Substitutions in a minibinder against a BON domain-containing protein

Let us begin with the surface the binder covers. Our target is a BON domain-containing protein from the Parcubacteria group, and the site is formed by two largely helical stretches of its chain. Leucines, isoleucines, valines and a phenylalanine make part of this surface oily, while several acidic side chains and a lysine give it charge.

Here is the target sequence: MPQESQLADKIIRDQELIIGPVAWEQAQKVTGLRINIQSHEVDIEGDARDVLERLVAQYEKLFGKASREVCRDAVRPLLSQVPESDVPAVLR

And here is the starting minibinder, 63 residues long: MTKEEEMERYLRNAIEKLLEILKEAGFSDKEIKEDIDKGLKIAEKYFEKNGVDFDEVLKKVLQ

Backbone model:
């Protein structure tokens, strides 16, 4: 799995641990995020920074600051493995 | 498990975990309450779309 897709995968799975299957329903609404519902495989198509930013914004619609903090916590251990150009400011 | 029981589990877990996360991040009690209250309004609409009585479930979660 490409490094930027690993960020999306971790975000969705950490959200799922908290809010359940709705995490995947929300992720499916993000343009450029390709999801296989059966396998939960995630790929980013297009600009990774933009797609990840929209993924975070999608979750922020649910629980605002809490949802954003979940996203930040999810990616924190992975940020050293991903080019800065792929990471939106909200996740830093 | 029924749909109502499943949605109750997720609501309870979300409230408990999101409160913990916001407290650890250093948000004030006021900011936490505002954020959670906004999320609960959104959850209420989701419950209604699924035919689950949000007020009844929320009472169980908050007792």
């Amino acid at each position: 799995m490409p490094q930027e897709s690993q960020l999306a995968d971790k975000i969705i799975r950490d959200q799922e641990l908290i809010i359940g299957p709705v995490a995947w329903e929300q992720a499916q609404k993000v343009t450029g995020l390709r999801i296989n519902i059966q396998s939960h495989e995630v790929d980013i198509e297009g600009d990774a920074r933009d797609v990840l930013e929209r993924l975070v914004a999608q979750y922020e619609k649910l629980f605002g600051k809490a949802s954003r903090e979940v996203c930040r916590d999810a990616v924190r251990p992975l940020l050293s493995q991903v080019p800065e150009s792929d990471v939106p400011a909200v996740l830093r | 498990m029924t749909k109502e029981e499943e949605m109750e589990r997720y609501l309870r877990n979300a409230i408990e975990k999101l409160l913990e996360i916001l407290k650890e991040a250093g948000f004030s009690d006021k900011e936490i309450k505002e954020d959670i209250d906004k999320g609960l309004k959104i959850a209420e609409k989701y419950f209604e779309k699924n035919g689950v009585d949000f007020d009844e479930v929320l009472k169980k979660v908050l007792q």

All the structures and binding effects we will discuss are computed predictions, and none has been measured.

At the start, the binder's first helix lays Tyr10, Lys17 and Leu18 around the target's Ile18 to Pro21, and brings Ile21, Leu22 and Ala25 against the target helix carrying Lys65, Ala66 and Glu69. A binder loop adds Phe27, and the second helix adds Asp35, Ile42 and Tyr46. Each variant is made from the best design so far, which we call the current lead, and is compared with it.

We start with I21R, after which predicted affinity for the target is reduced. In the current lead, Ile21 on the first helix rests against the target's Glu69. You might expect an arginine to pair well with that glutamate, but the variant cannot be placed on the target with confidence. A compact, nonpolar side chain probably fits here better than a long, charged one. We keep the isoleucine.

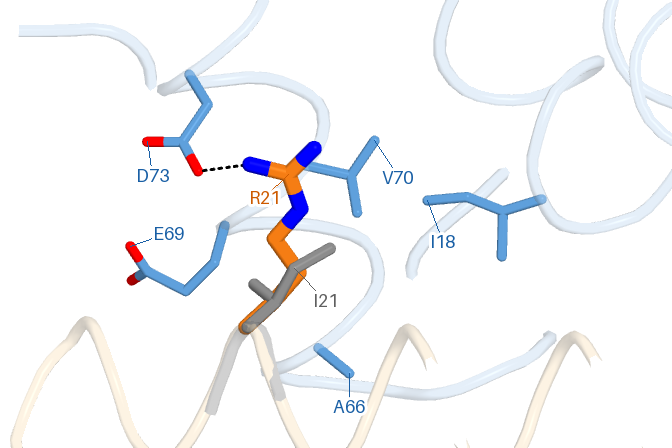
I21R beside the target's Ile18, Ala66, Glu69, Val70 and Asp73, with the old side chain in gray, the new one in orange and target residues in blue. Dashes in these pictures mark polar contacts in a single prediction; some don't hold up in repeat predictions, and the text doesn't count them.

With F27E, the binder is predicted to bind the target less readily. Phe27, in the loop between the helices, lies against the target's Lys65 and Glu69, whereas the glutamate variant has no reliable bound structure. A ring can cover the hydrocarbon stems of charged residues, and glutamate presumably gives up that cover while bringing a like charge toward Glu69. Phe27 stays.

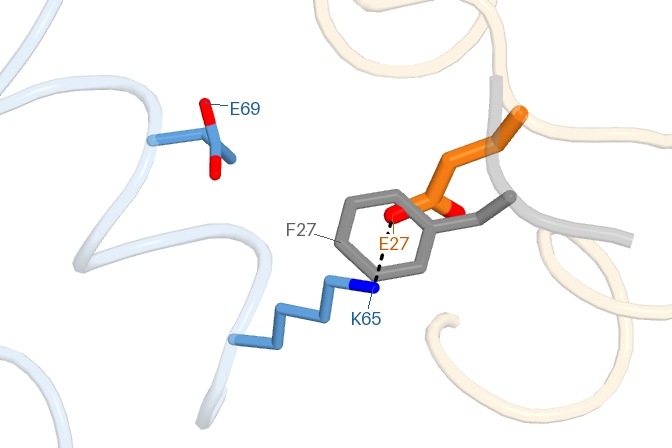
F27E with the target's Lys65 and Glu69.

Predicted affinity for the A14R variant goes down. Ala14, on the first helix, only grazes the target's Ile18 and Ile19, and with arginine there no convincing binding arrangement emerges. A likely reading is that alanine faces a close, oily surface with little room for anything large, let alone charged. The starting design remains the current lead.

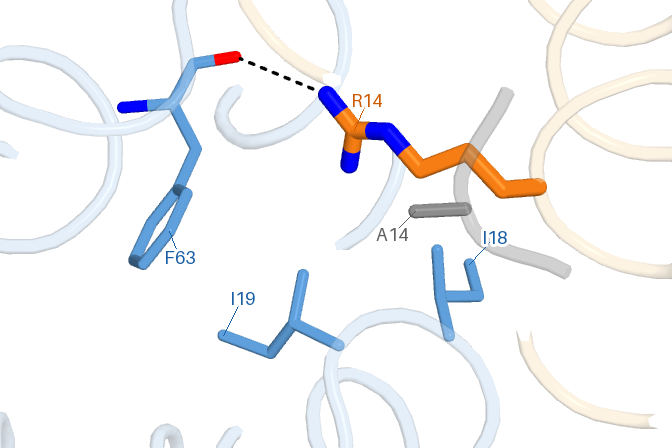
A14R with the target's Ile18, Ile19 and Phe63.

Should the binder carry E20R, its affinity for the target is expected to rise sharply. Glu20, on the first helix, has no lasting contact with the target, but Arg20 forms a salt bridge with the target's Asp73. The binder also shifts on the site. Its Tyr10 trades packing against the target's Ile19 and Pro21 for hydrogen bonds to the backbone of Ile18 and Gly20. Its Lys17 reaches the target's Asp14, and its Asn13 loses a hydrogen bond to the target backbone at Leu17. The new charge pair plausibly drives the gain, though the shift may contribute. This variant becomes the current lead.

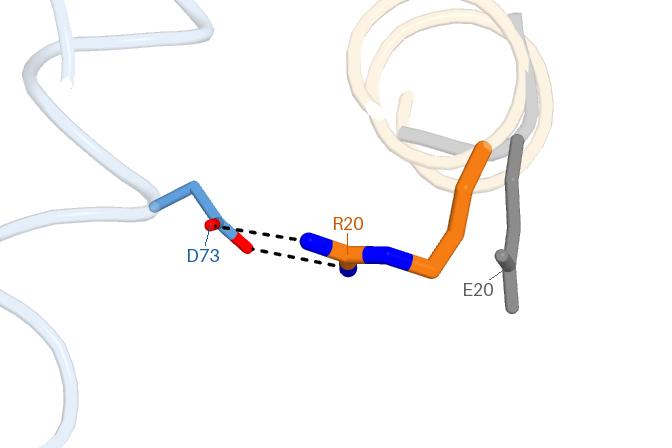
E20R with the target's Asp73, the earlier binder superimposed on the variant's pose.

After L18E, computed affinity for the target is greatly reduced. Leu18, on the first helix, sits against the target's Ile18 and Phe63, and the variant yields no trustworthy placement. Burying a carboxylate between two hydrophobic residues means stripping away its water and offering nothing in return, which could well explain the loss. We retain Leu18.

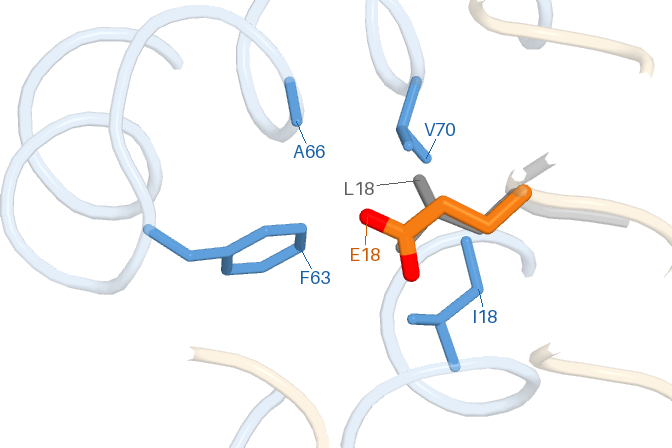
L18E superimposed on the earlier design's pose, with the target's Ile18, Phe63, Ala66 and Val70.

With D35E, the binder is predicted to bind the target much more readily. Asp35, on the second helix, touches the target's Ala66 and hydrogen bonds to its backbone, and Glu35 does just the same. Elsewhere, the binder's Ile42 gains contact with the target's Phe63, while its Tyr10 loses the hydrogen bond to the target's Gly20. The extra methylene may let the second helix settle more comfortably, but the contacts do not fully explain so large an effect. We carry Glu35 forward along with Arg20.

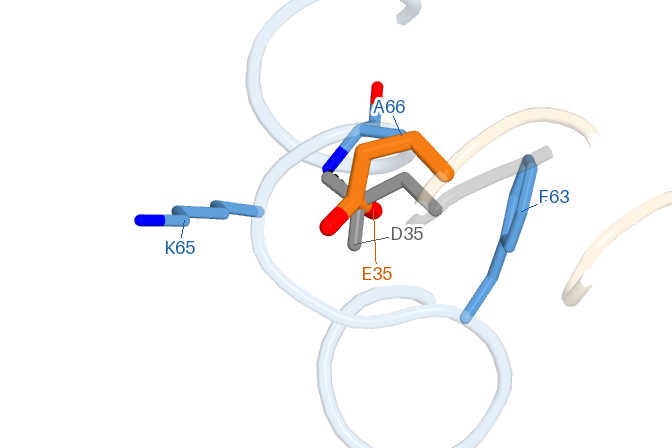
D35E with the target's Phe63, Lys65 and Ala66.

Predicted affinity for the A14Y variant goes down steeply. In the current lead, Ala14 nestles against the target's Ile18, and tyrosine touches that residue too. The difference lies with its binder neighbours, as Tyr10, Lys17 and Leu18 lose interactions with the target's Ile18, Asp14 and Phe63, respectively. The ring seems to prop the first helix away from the surface. Together with the arginine result, this suggests that position 14 needs to be small, and alanine stays.

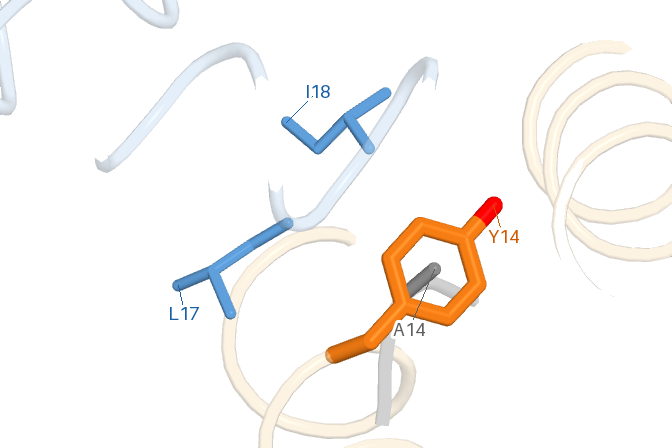
A14Y with the target's Leu17 and Ile18.

Should the binder carry K17D, its modelled affinity holds roughly steady. Lys17, on the first helix, lies along the target's Asp14, Leu17 and Ile18 and makes a salt bridge with Asp14. Aspartate merely brushes Ile18. The contacts would suggest a penalty, so they do not explain this outcome. Perhaps the salt bridge earns little more than it costs to pull both charges away from water. The current lead keeps its lysine.

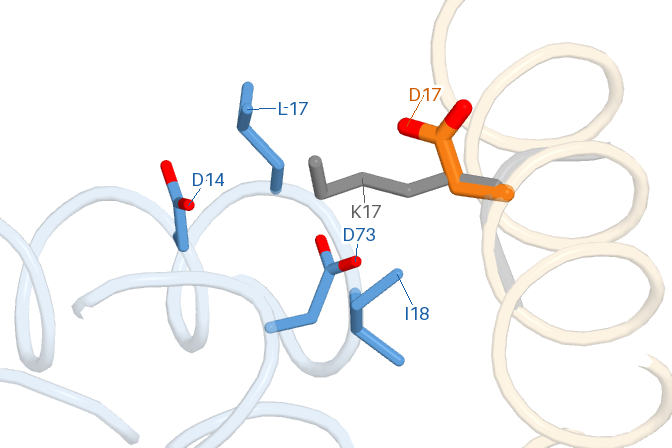
K17D with the target's Asp14, Leu17, Ile18 and Asp73.

After E4K, predicted affinity for the target is essentially unchanged. Position 4 lies near the beginning of the binder's first helix, where neither glutamate nor lysine makes a persistent contact with the target. The charge reversal is probably too far from the interface to matter, and we do not carry it forward.

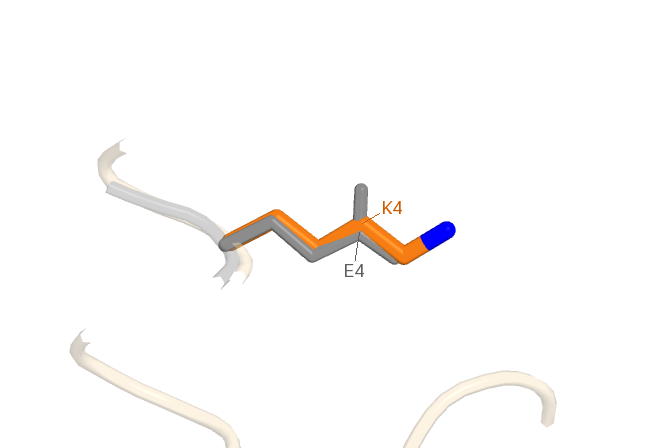
E4K, with no target residue near enough to be drawn.

With E35K, the binder is expected to bind the target less readily. Lysine still touches the target's Ala66 but loses the hydrogen bond to its backbone. The binder's Ile42 also comes off the target's Leu62 and Phe63, and its Leu22 off the target's Glu69, although its Phe27 picks up Ala66. Aspartate and glutamate can both accept a hydrogen bond from a backbone amide. Lysine cannot, and it may also be repelled by the target's nearby Lys65. We stay with Glu35.

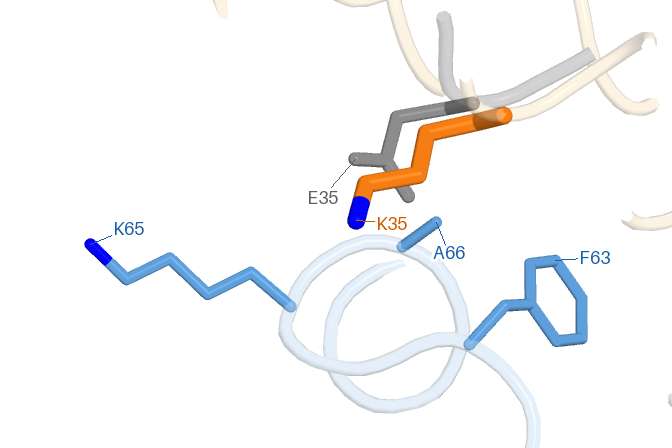
E35K with the target's Phe63, Lys65 and Ala66.

Predicted affinity for the Y10F variant stays about the same. Tyr10, on the first helix, contacts the target's Ile18 and Gly20 and hydrogen bonds to the Ile18 backbone. Phenylalanine lacks the hydroxyl for that bond, but it spreads across the target from Leu17 through Gly20. Broader packing may make up for the missing polar contact. The current lead retains tyrosine.

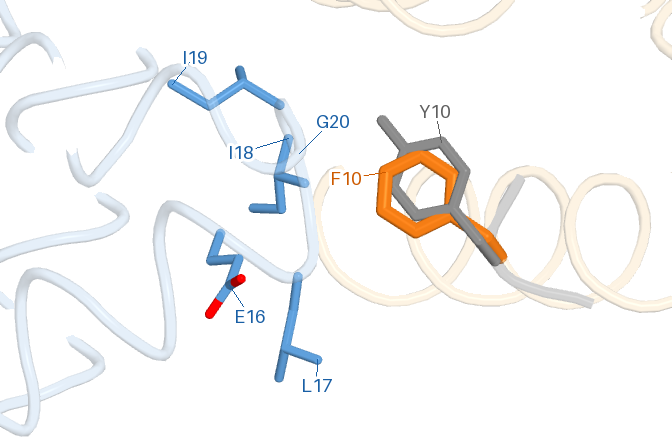
Y10F with the target's Glu16, Leu17, Ile18, Ile19 and Gly20.

Should the binder carry G39M, its affinity for the target is predicted to rise. Gly39, on the second helix, makes only glancing contact with the target's Phe63, whereas methionine reaches across to the target's Ile18. A flexible, nonpolar side chain probably fills space that glycine leaves empty over the oily patch, and it may steady the helix as well. Met39 joins Arg20 and Glu35 in the current lead.

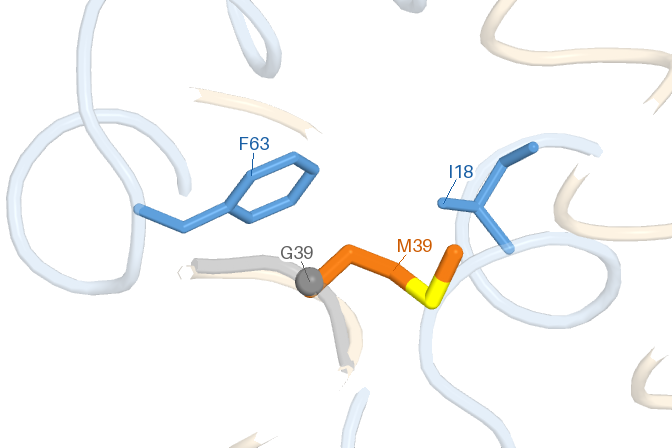
G39M with the target's Ile18 and Phe63.

After E6K, computed affinity for the target is much as it was. Neither Glu6 nor Lys6, early in the binder's first helix, engages the target in any sustained way. As at position 4, the sign of the charge appears to matter little, and we keep the glutamate.

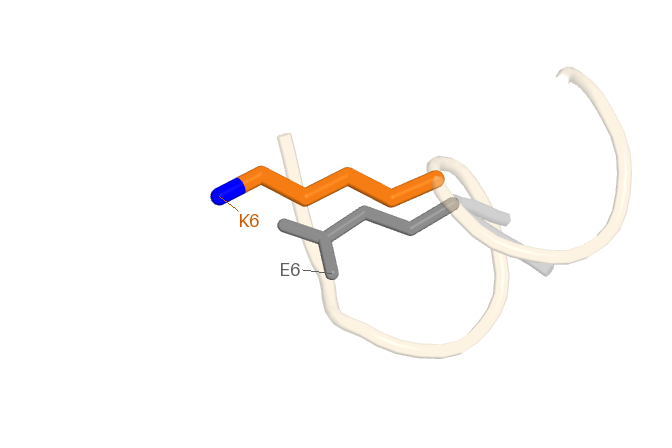
E6K, with no target residue close enough to appear.

With L22I, the binder is predicted to bind the target about as before. Leu22, on the first helix, rests on the target's Ala66 and Glu69, and isoleucine keeps only Ala66. Meanwhile the binder's Phe27 gains contact with that alanine, and its Tyr10 slips off the target's Gly20. The two isomers have the same bulk and similar hydrophobicity, which apparently is enough here. Leu22 remains in the current lead.

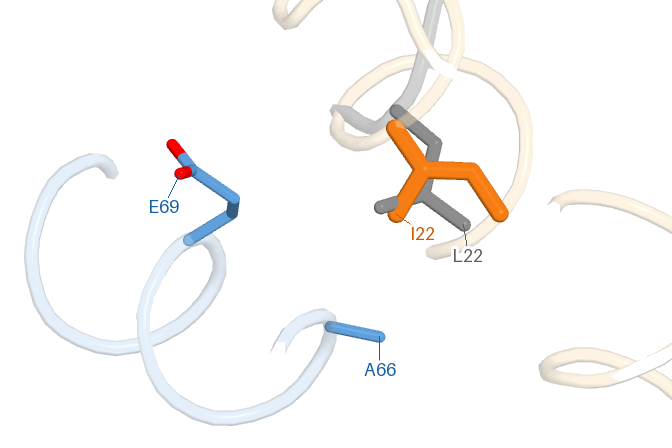
L22I with the target's Ala66 and Glu69.

Predicted affinity for the I21V variant stays roughly level. In the current lead, Ile21 meets the target's Glu69, Val70 and Asp73, and valine reaches the same residues despite being a carbon smaller. Unlike the arginine we saw earlier, it preserves a compact, branched, nonpolar shape, which seems to be what counts. The current lead is unchanged.

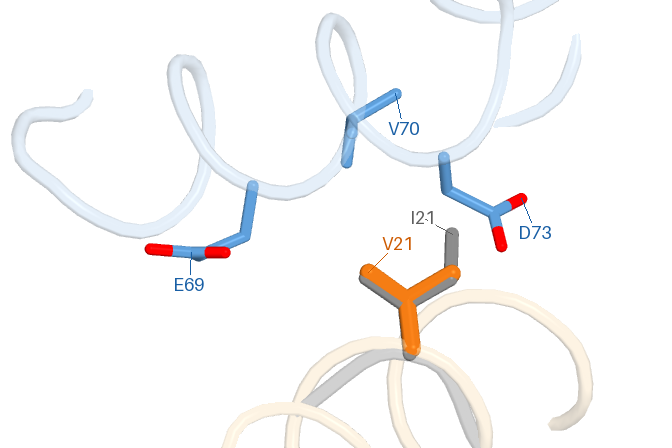
I21V with the target's Glu69, Val70 and Asp73.

Should the binder carry L22K, its affinity for the target is expected to fall a long way. Where leucine covers the target's Ala66 and Glu69, lysine makes no stable contact, even with a glutamate on offer. Other contacts rearrange: the binder's Tyr10 exchanges the target's Gly20 for Leu17, its Phe27 and Glu35 pick up the target's Ala66 and Gly64, respectively, and its Lys17 parts from the target's Asp14. Since isoleucine is tolerated, the likely trouble is a charge where nonpolar cover for Ala66 is needed. We keep leucine.

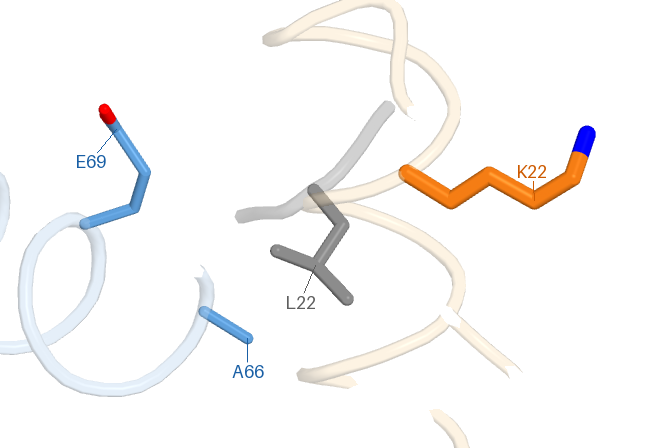
L22K with the target's Ala66 and Glu69.

The best design overall therefore carries E20R, D35E and G39M. Its predicted binding is far better than that of the start, and its interface is modelled with confidence.

Here is its sequence: MTKEEEMERYLRNAIEKLLRILKEAGFSDKEIKEEIDKMLKIAEKYFEKNGVDFDEVLKKVLQ

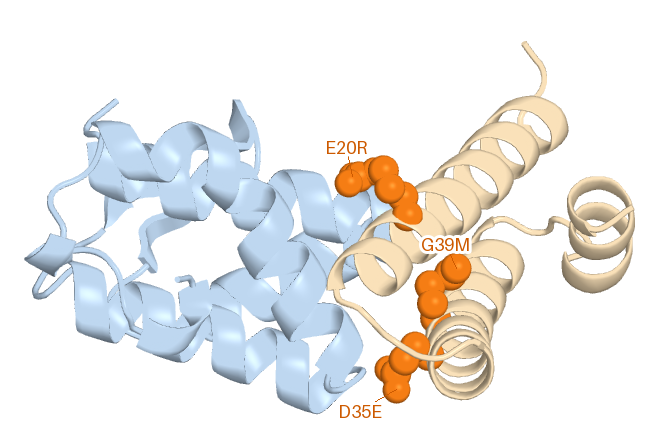
The whole final complex, with the target in pale blue, the binder in pale orange and the side chains changed by E20R, D35E and G39M as orange spheres.

So what does this target want from a binder? The predictions favor nonpolar cover over two areas. The target's Ile18 and Phe63 are served by the binder's Leu18 and Met39, with Ile42 alongside, a small residue at position 14 and either tyrosine or phenylalanine at position 10. The target's stretch from Lys65 to Val70 is served by isoleucine or valine at binder position 21, leucine or isoleucine at 22 and phenylalanine at 27.

Among the polar residues, the predictions favor arginine at binder position 20, facing the target's Asp73, and glutamate at 35, beside the target's Ala66, although that glutamate's backbone hydrogen bond is not seen in the final model. They are largely indifferent to the charge reversals at binder positions 4, 6 and 17. They advise against bulk at 14, lysine at 35, and the charged replacements we have seen at 18, 21, 22 and 27, even where an opposite charge on the target lies close by.